The surface to be covered on this target, the 4-vinyl reductase from a Clostridia bacterium, is built from one face of a helix and neighbouring strands. It mixes greasy side chains with charged ones of both signs, so a binder has to offer oily contact and polar partners side by side. The binder is a nanobody, whose three variable loops (CDR1, CDR2 and CDR3) do most of the touching. Structures and outcomes alike are computed: they report how a model sees the interface, not what a laboratory has found.

Target sequence: MGGRSVTAVVGREIGKSLGCMTVEDFLKVLLDLKIGMPEVVEKSERKIVIQLHDCMVCDGMDDVGEMVCDLEGAIIEGALASILNRPVSVKETQCNCNGDGVCEFTATIR

Starting nanobody: QVQLVESGGGLVQAGDSLRLACAASGITFRIYPMGWFRQAPGKEREYIARISWSSRNIYYADSVKGRYTISRDNAKNTAYLQMNSLKPEDTANYYCAAGIVFLPDDEESSFDYWGQGTQVTVSS

This is the structural model for those sequences.
Amino acid sequence: MGGRSVTAVVGREIGKSLGCMTVEDFLKVLLDLKIGMPEVVEKSERKIVIQLHDCMVCDGMDDVGEMVCDLEGAIIEGALASILNRPVSVKETQCNCNGDGVCEFTATIR
Amino acid sequence: QVQLVESGGGLVQAGDSLRLACAASGITFRIYPMGWFRQAPGKEREYIARISWSSRNIYYADSVKGRYTISRDNAKNTAYLQMNSLKPEDTANYYCAAGIVFLPDDEESSFDYWGQGTQVTVSS
Repeated sequence: MGGRSVTAVVGREIGKSLGCMTVEDFLKVLLDLKIGMPEVVEKSERKIVIQLHDCMVCDGMDDVGEMVCDLEGAIIEGALASILNRPVSVKETQCNCNGDGVCEFTATIR
Repeated sequence: QVQLVESGGGLVQAGDSLRLACAASGITFRIYPMGWFRQAPGKEREYIARISWSSRNIYYADSVKGRYTISRDNAKNTAYLQMNSLKPEDTANYYCAAGIVFLPDDEESSFDYWGQGTQVTVSS
């Protein structure tokens, strides 16, 4: 069992435990917790794309950065699943730690 | 209590420029995309510009593209609309709006908060 499995379980429980009722509330919580500066750049019935600016994610050379990205993705997954009351799968579709510090997560809603 | 307050409107002549400002309070401004709409007398409201909180995504309606520039200053909680080469057909009440940034079919439904509007009148 790899660290990604534990991170996913922990992250989803954190996301659920936030108790957010709307995507807007969730974005405010991300900002307040200083996880990053969130922006919803796409939203449809089956897809939500969230960027986190000024995120703590490092490039692929840093194991701590990779684990933070996985945790952030899992938190988003748990929170959105709770908000939408539907299964949600999140994956990181961009990670750009140099300069901008932008990480992008794509949530697929089933 | 959320407030969006537009300012900078007025009476100008064709060819003039105006800069509208939209001051926001009661929201976490930096996570909200901002948009501008306008409504001429007897016409439906027109969606004319939008800027994401990061300024990475900007939209302009064809009717204003090349003449209007949307911008924002997150430190001042303010969005701006620079309007150049104004024409009499630009006469309208201008509204700013804030909401979560989406690429939806219905642009008005993407905005949760609206200002009261500021009047721009362009004489020939």

Numbering runs sequentially along each chain, so it may differ from antibody schemes. On the target, the helix contributes Val23, Glu24, Leu27, Lys28 and Leu31; the strands contribute Met37, Glu39, Val40, Val41, Glu42, Lys43 and His53. The starting nanobody is the first reference, and the model cannot place it on the target with confidence.

The first design makes two changes in CDR2, S52A and S54T. It comes out level with the reference in the prediction, so the reference stays. Ala52 gives up a hydroxyl, while Thr54 keeps one and adds a methyl. Neither version has a trustworthy placement, so there are no contacts with which to explain the result.

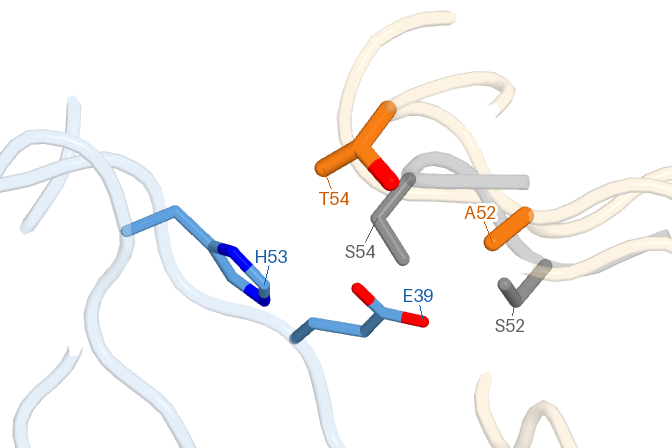
S52A and S54T on the binder, near Glu39 and His53 of the target; the old side chains are gray, the new ones orange and the target's residues blue. The close-ups each come from a single predicted structure, whose polar contacts are dashed; the text goes by what most predictions agree on, which may be fewer bonds.

The next design pairs S52N in CDR2 with E107D in CDR3. It comes out ahead in the prediction and becomes the reference. Asn52 now hydrogen-bonds to the target's Glu39, and its polar amide plausibly suits that acidic partner. Asp107 keeps the negative charge on a shorter side chain and has no lasting contact with the target. The two changes arrive together, so the gain cannot be assigned to Asn52 alone.

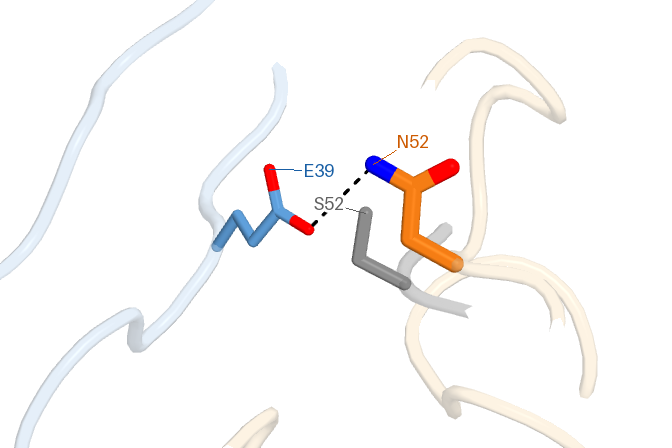
S52N on the binder, with the target's Glu39.

S110L, in CDR3, swaps a small polar side chain for a larger greasy one. The design is expected to bind about as well as the reference, which stays. Neither Ser110 nor Leu110 holds a steady contact with the target, so a neutral result is unsurprising.

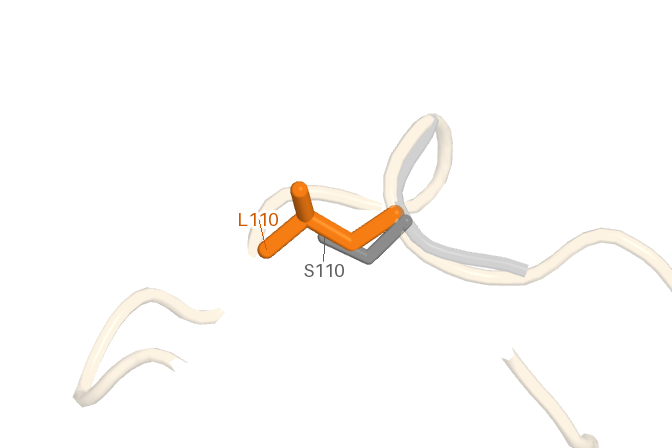
S110L on the binder, with no target residue close enough to be drawn.

Now T28S in CDR1 is combined with I100T in CDR3. The modelled interaction gets much weaker, and the reference is kept. In the reference, Thr28 lies against the target's Lys28, and Ile100 rests on the target's Glu24 and Leu27. With both changes the confident placement is lost. Thr100 is smaller and more polar than isoleucine, which may cost greasy contact, but the pair does not show which change does the harm.

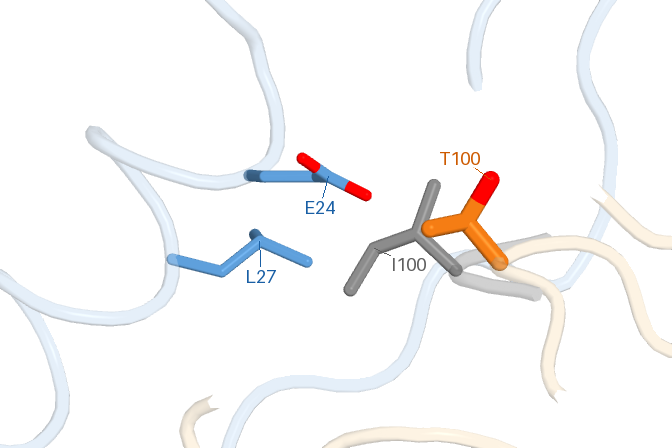
I100T on the binder, laid onto the earlier design's pose, with Glu24 and Leu27 of the target.

F102Y adds a hydroxyl to an aromatic ring in CDR3. The prediction puts this design level with the reference, which does not change. The backbone at position 102 hydrogen-bonds to the backbone of the target's Val40 before and after. Tyr102 also settles against the target's Glu39, yet this extra contact brings no predicted gain.

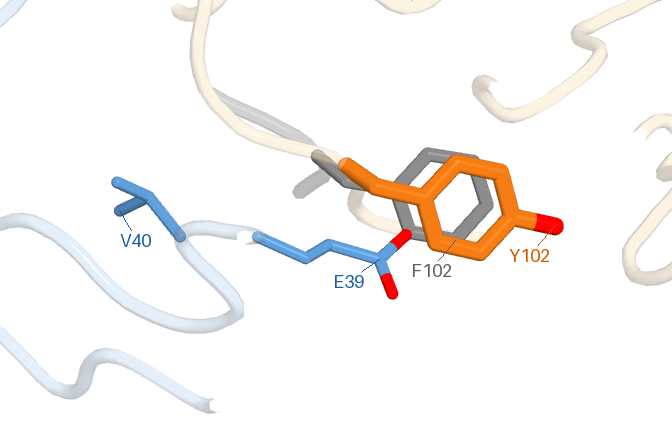
F102Y on the binder, with Glu39 and Val40 of the target.

Another design joins N52S to I100P. It is expected to be a far weaker binder, so the reference stands. The first change removes the side chain that hydrogen-bonds to the target's Glu39; the second replaces the isoleucine resting on the target's Glu24 and Leu27. No confident placement survives. Proline is greasy too, but more rigid, which may not suit this loop. The two effects remain tangled.

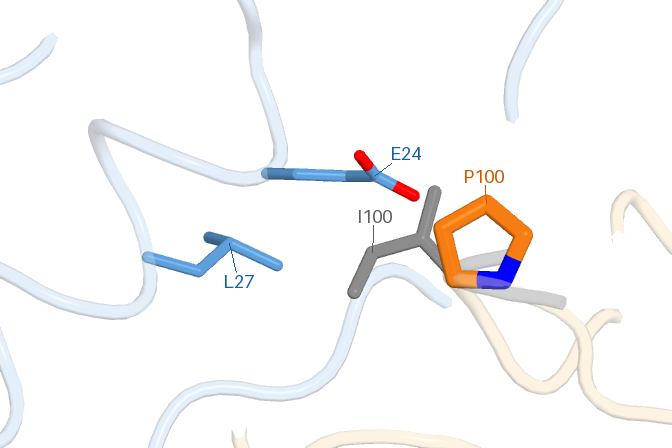
I100P on the binder, laid onto the earlier design's pose, with Glu24 and Leu27 of the target.

Y32F in CDR1 and R56Y in CDR2 come next, as a pair. The design comes out behind in the prediction, and the reference is unchanged. Tyr32 had leaned on the target's Glu24, and Arg56 had formed a salt bridge with the target's Asp100. Tyr56 cannot supply that positive charge, a plausible part of the loss, though Phe32 also gives up a hydroxyl. The new interface is not confidently placed.

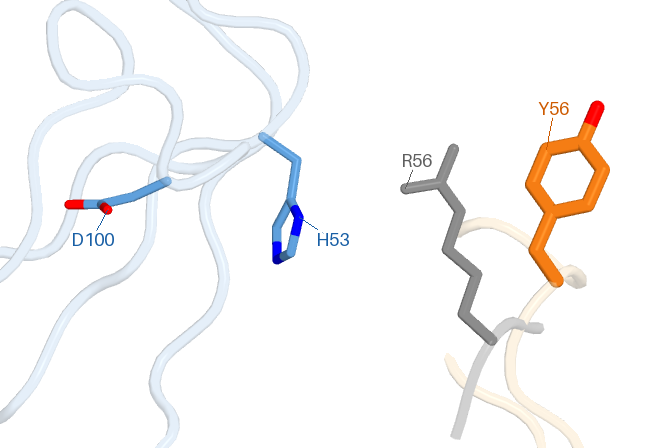
R56Y on the binder, with His53 and Asp100 of the target.

R30F stands alone, in CDR1. It is expected to be a weaker binder than the reference, which is retained. Arg30 only grazes the target's Leu31, so little contact was there to lose, yet with Phe30 the confident placement disappears. The contacts do not say why.

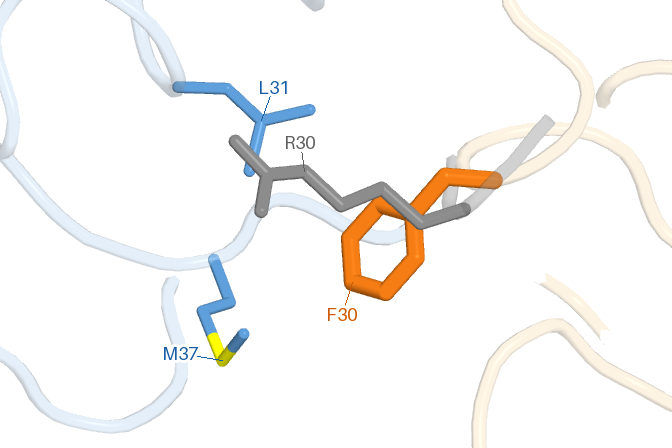
R30F on the binder, with Leu31 and Met37 of the target.

Y32R and I100T are then tried together, in CDR1 and CDR3. The modelled interaction becomes far weaker, and the reference holds. Tyr32's contact with the target's Glu24 and Ile100's contacts with the target's Glu24 and Leu27 are no longer confidently seen. Arg32 brings a charge opposite to that of Glu24, but attraction on paper does not rescue this pair.

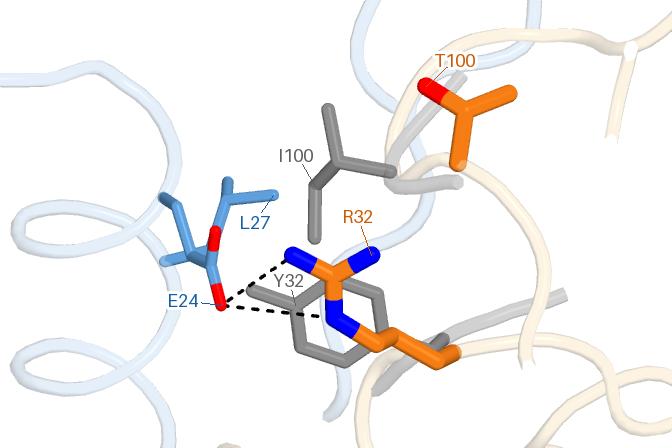
Y32R and I100T on the binder, with Glu24 and Leu27 of the target.

The following design carries R30L in CDR1 and L103V in CDR3. It comes out ahead in the prediction and is the new reference. Leu30 now nestles against the target's Leu31 and Met37, a greasy side chain meeting greasy neighbours, which probably helps. Val103 keeps the same slight touch on the target's Val41 that Leu103 had. Ile100, itself unchanged, also reaches the target's Val23. The contacts favor Leu30 as the source of the gain, but no design separates the two changes.

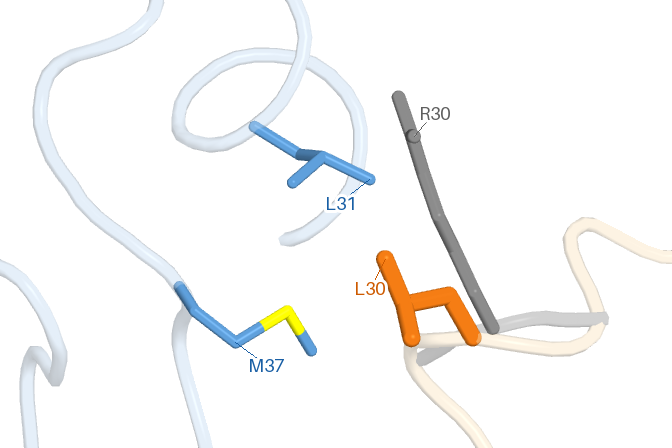
R30L on the binder, with Leu31 and Met37 of the target.

Y32N and F102Q replace two aromatic residues, in CDR1 and CDR3. This design is expected to be a much weaker binder, so the reference remains. Tyr32 had only a light contact with the target's Glu24, while residue 102 held its backbone hydrogen bond to the target's Val40. Neither is confidently placed now. Both new side chains are polar and lack a ring, which may leave the loops less well supported; their separate costs are unknown.

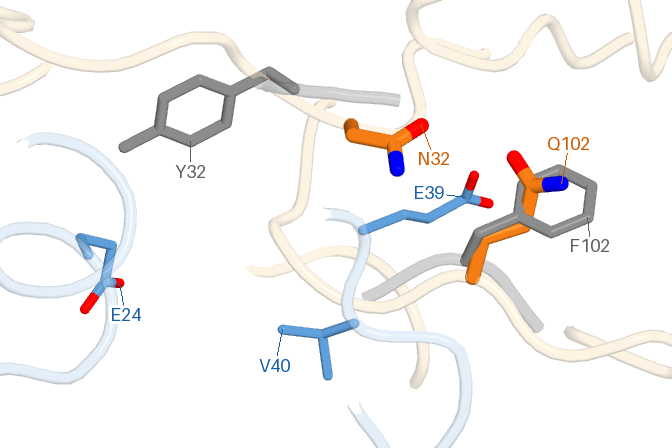
Y32N and F102Q on the binder, with Glu24, Glu39 and Val40 of the target.

I31L and Y32V sit next to each other in CDR1. Together they make the modelled interaction far weaker, and the reference is kept. Ile31 had rested on the target's Met37, and Tyr32 had lightly touched the target's Glu24. The first change merely reshapes a greasy side chain; the second removes both a ring and a hydroxyl. That makes Val32 the likelier culprit, but this pair alone cannot prove it.

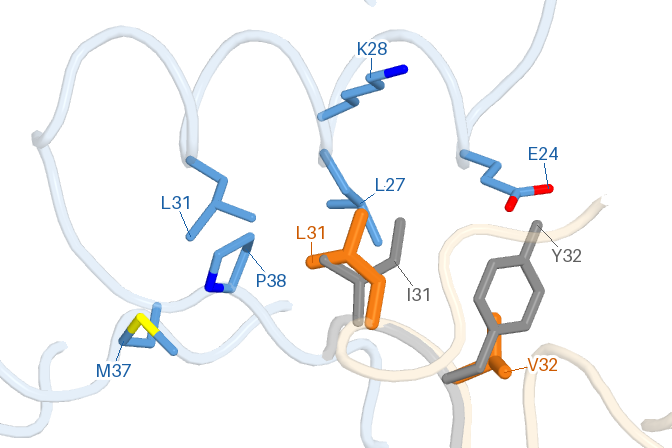
I31L and Y32V on the binder, with Glu24, Leu27, Lys28, Leu31, Met37 and Pro38 of the target.

I100P and F102Y now meet in CDR3. The design comes out behind in the prediction, leaving the reference in place. Here the nanobody is placed, but in a shifted pose. Tyr102 lies across the target's Val40, Val41, Glu42 and Lys43, whereas Pro100 loses the steady contacts Ile100 had with the target's Val23, Glu24 and Leu27. New hydrogen bonds from Trp53 and Ser54 do not make up the difference. More contacts in one place need not mean a better predicted interface.

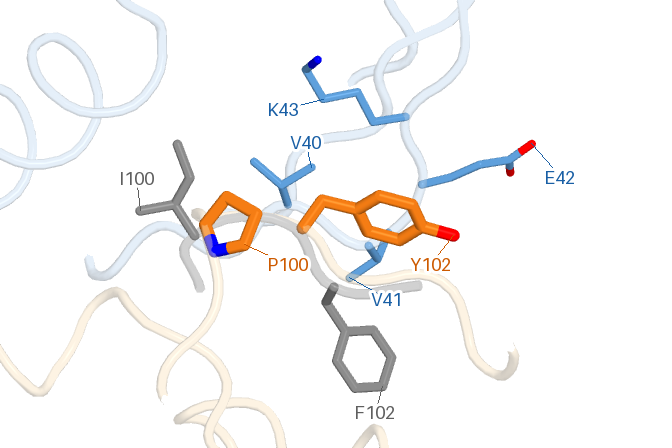
I100P and F102Y, with the old binder laid onto the new pose, near Val40, Val41, Glu42 and Lys43 of the target.

T28S and I31L are both mild changes in CDR1. The design is predicted to bind about as well as the reference, which stays. Ser28 still grazes the target's Lys28, and Leu31 trades the target's Met37 for Leu27, Lys28, Leu31 and Pro38. One greasy side chain seems able to stand in for another here.

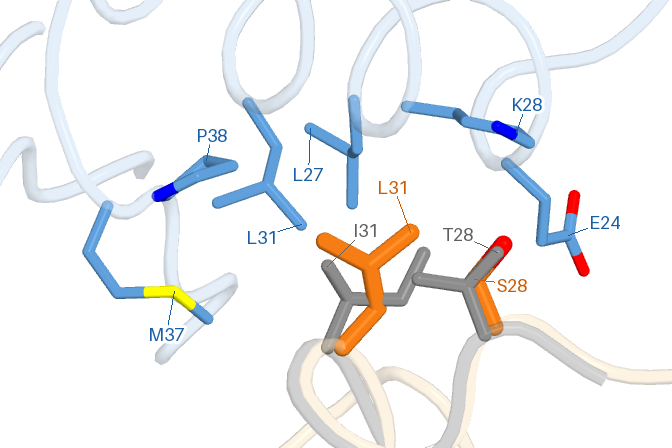
T28S and I31L on the binder, with Glu24, Leu27, Lys28, Leu31, Met37 and Pro38 of the target.

Y32H, a single change in CDR1, swaps one ring for another. The modelled interaction gets stronger, and this design becomes the reference. Tyr32 made only a light contact with the target's Glu24; His32 both rests against that residue and hydrogen-bonds to it. A polar ring plausibly suits an acidic partner. Nearby, Ile31 gains contacts with the target's Leu27 and Lys28, and Ile100 with the target's Lys43.

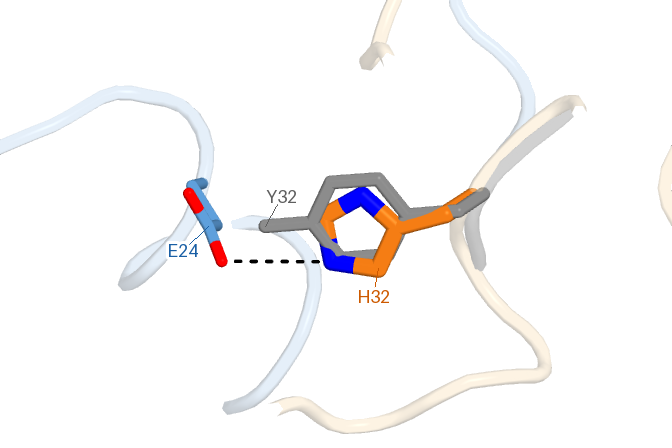
Y32H on the binder, with the target's Glu24.

I27V trims one carbon from a greasy side chain at the start of CDR1. In the prediction it comes out level, so the reference is not replaced. Ile27's faint contact with the target's Glu24 fades, and Ile31 and Ile100 each lose a contact, with the target's Leu27 and Lys43 respectively. None of this costs much in the model's view.

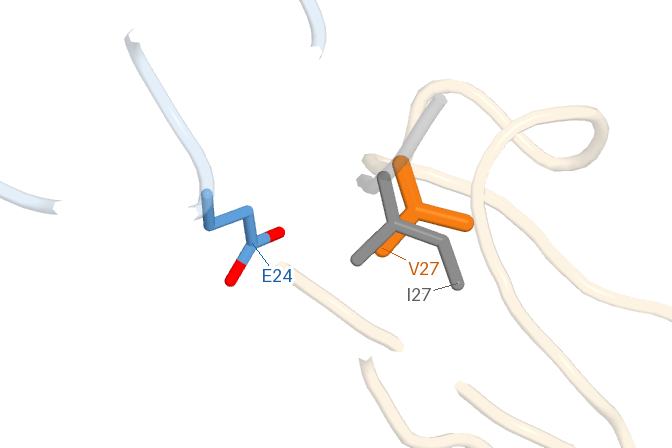
I27V on the binder, with the target's Glu24.

T28G strips the side chain from a CDR1 position. The design is expected to be a far weaker binder, and the reference stays. Thr28's contact with the target's Lys28 shrinks to a light touch, and Ile100 loses its contacts with the target's Val23 and Lys43. Glycine offers no side chain and is more flexible, either of which may matter.

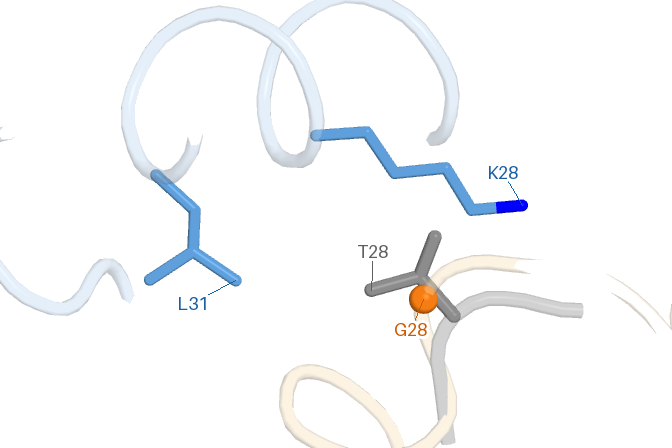
T28G on the binder, with Lys28 and Leu31 of the target.

T28I and P33A are again a CDR1 pair. The modelled interaction turns out much weaker, and the reference is kept. Ile28 still lies against the target's Lys28, and neither Pro33 nor Ala33 has a steady contact. Ile31, Ile100 and Val101 do lose contacts with the target's Lys28, Lys43 and Glu42, but these losses hardly explain so large a drop, nor do they separate the two changes.

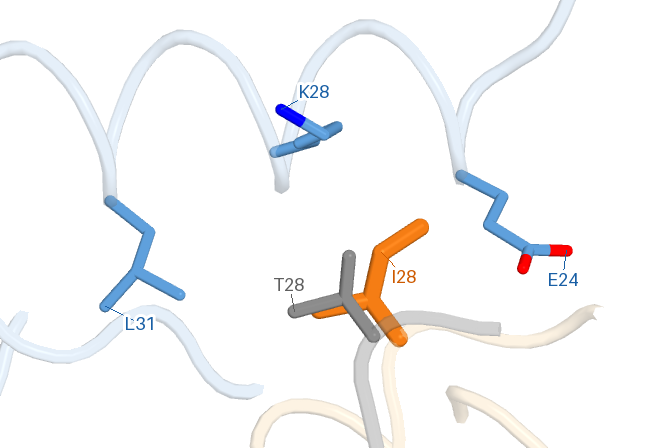
T28I on the binder, with Glu24, Lys28 and Leu31 of the target.

The best design overall is therefore the one reached with Y32H, which also carries S52N, E107D, R30L and L103V. It is predicted to be a far stronger binder than the starting nanobody, and its modelled interface is confident.

Best design: QVQLVESGGGLVQAGDSLRLACAASGITFLIHPMGWFRQAPGKEREYIARINWSSRNIYYADSVKGRYTISRDNAKNTAYLQMNSLKPEDTANYYCAAGIVFVPDDDESSFDYWGQGTQVTVSS

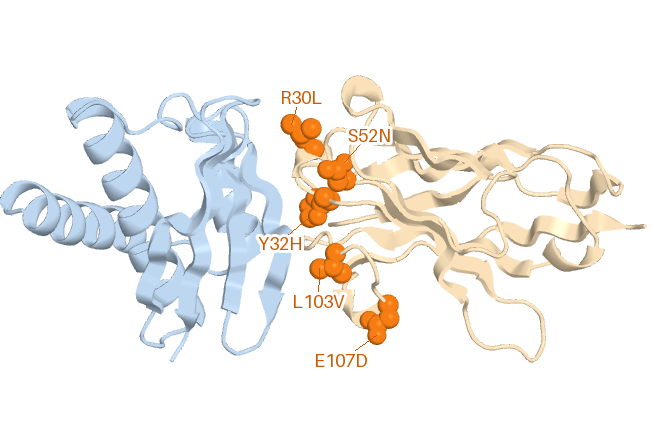
The whole final complex, with the target pale blue, the binder pale orange and the side chains that differ from the start shown as orange spheres.

What does this target want from a binder? The predictions favor greasy side chains where CDR1 meets the target's Leu31 and Met37: leucine at 30, and isoleucine at 31, where leucine also seems acceptable. Phenylalanine at 30 does not serve, so greasiness alone is not enough. At 32, facing the target's Glu24, histidine is the best choice tried; phenylalanine, arginine, asparagine and valine all appear in weaker designs, though always beside another change. At 28, keep threonine. Serine looks tolerable, glycine is clearly disfavored, and isoleucine is doubtful.

In CDR2, asparagine at 52 offers a polar partner for the target's Glu39, and Trp53 adds both contact and a hydrogen bond there. In CDR3, keep isoleucine at 100: every design with threonine or proline there falls behind, but never as a lone change. Position 102 accepts phenylalanine or tyrosine, while glutamine is suspect. Its backbone bond to the target's Val40 is worth preserving. Positions 27 and 110 tolerate the single changes tried. Above all, avoid judging a change by its contact count, since added contacts do not always bring a predicted gain.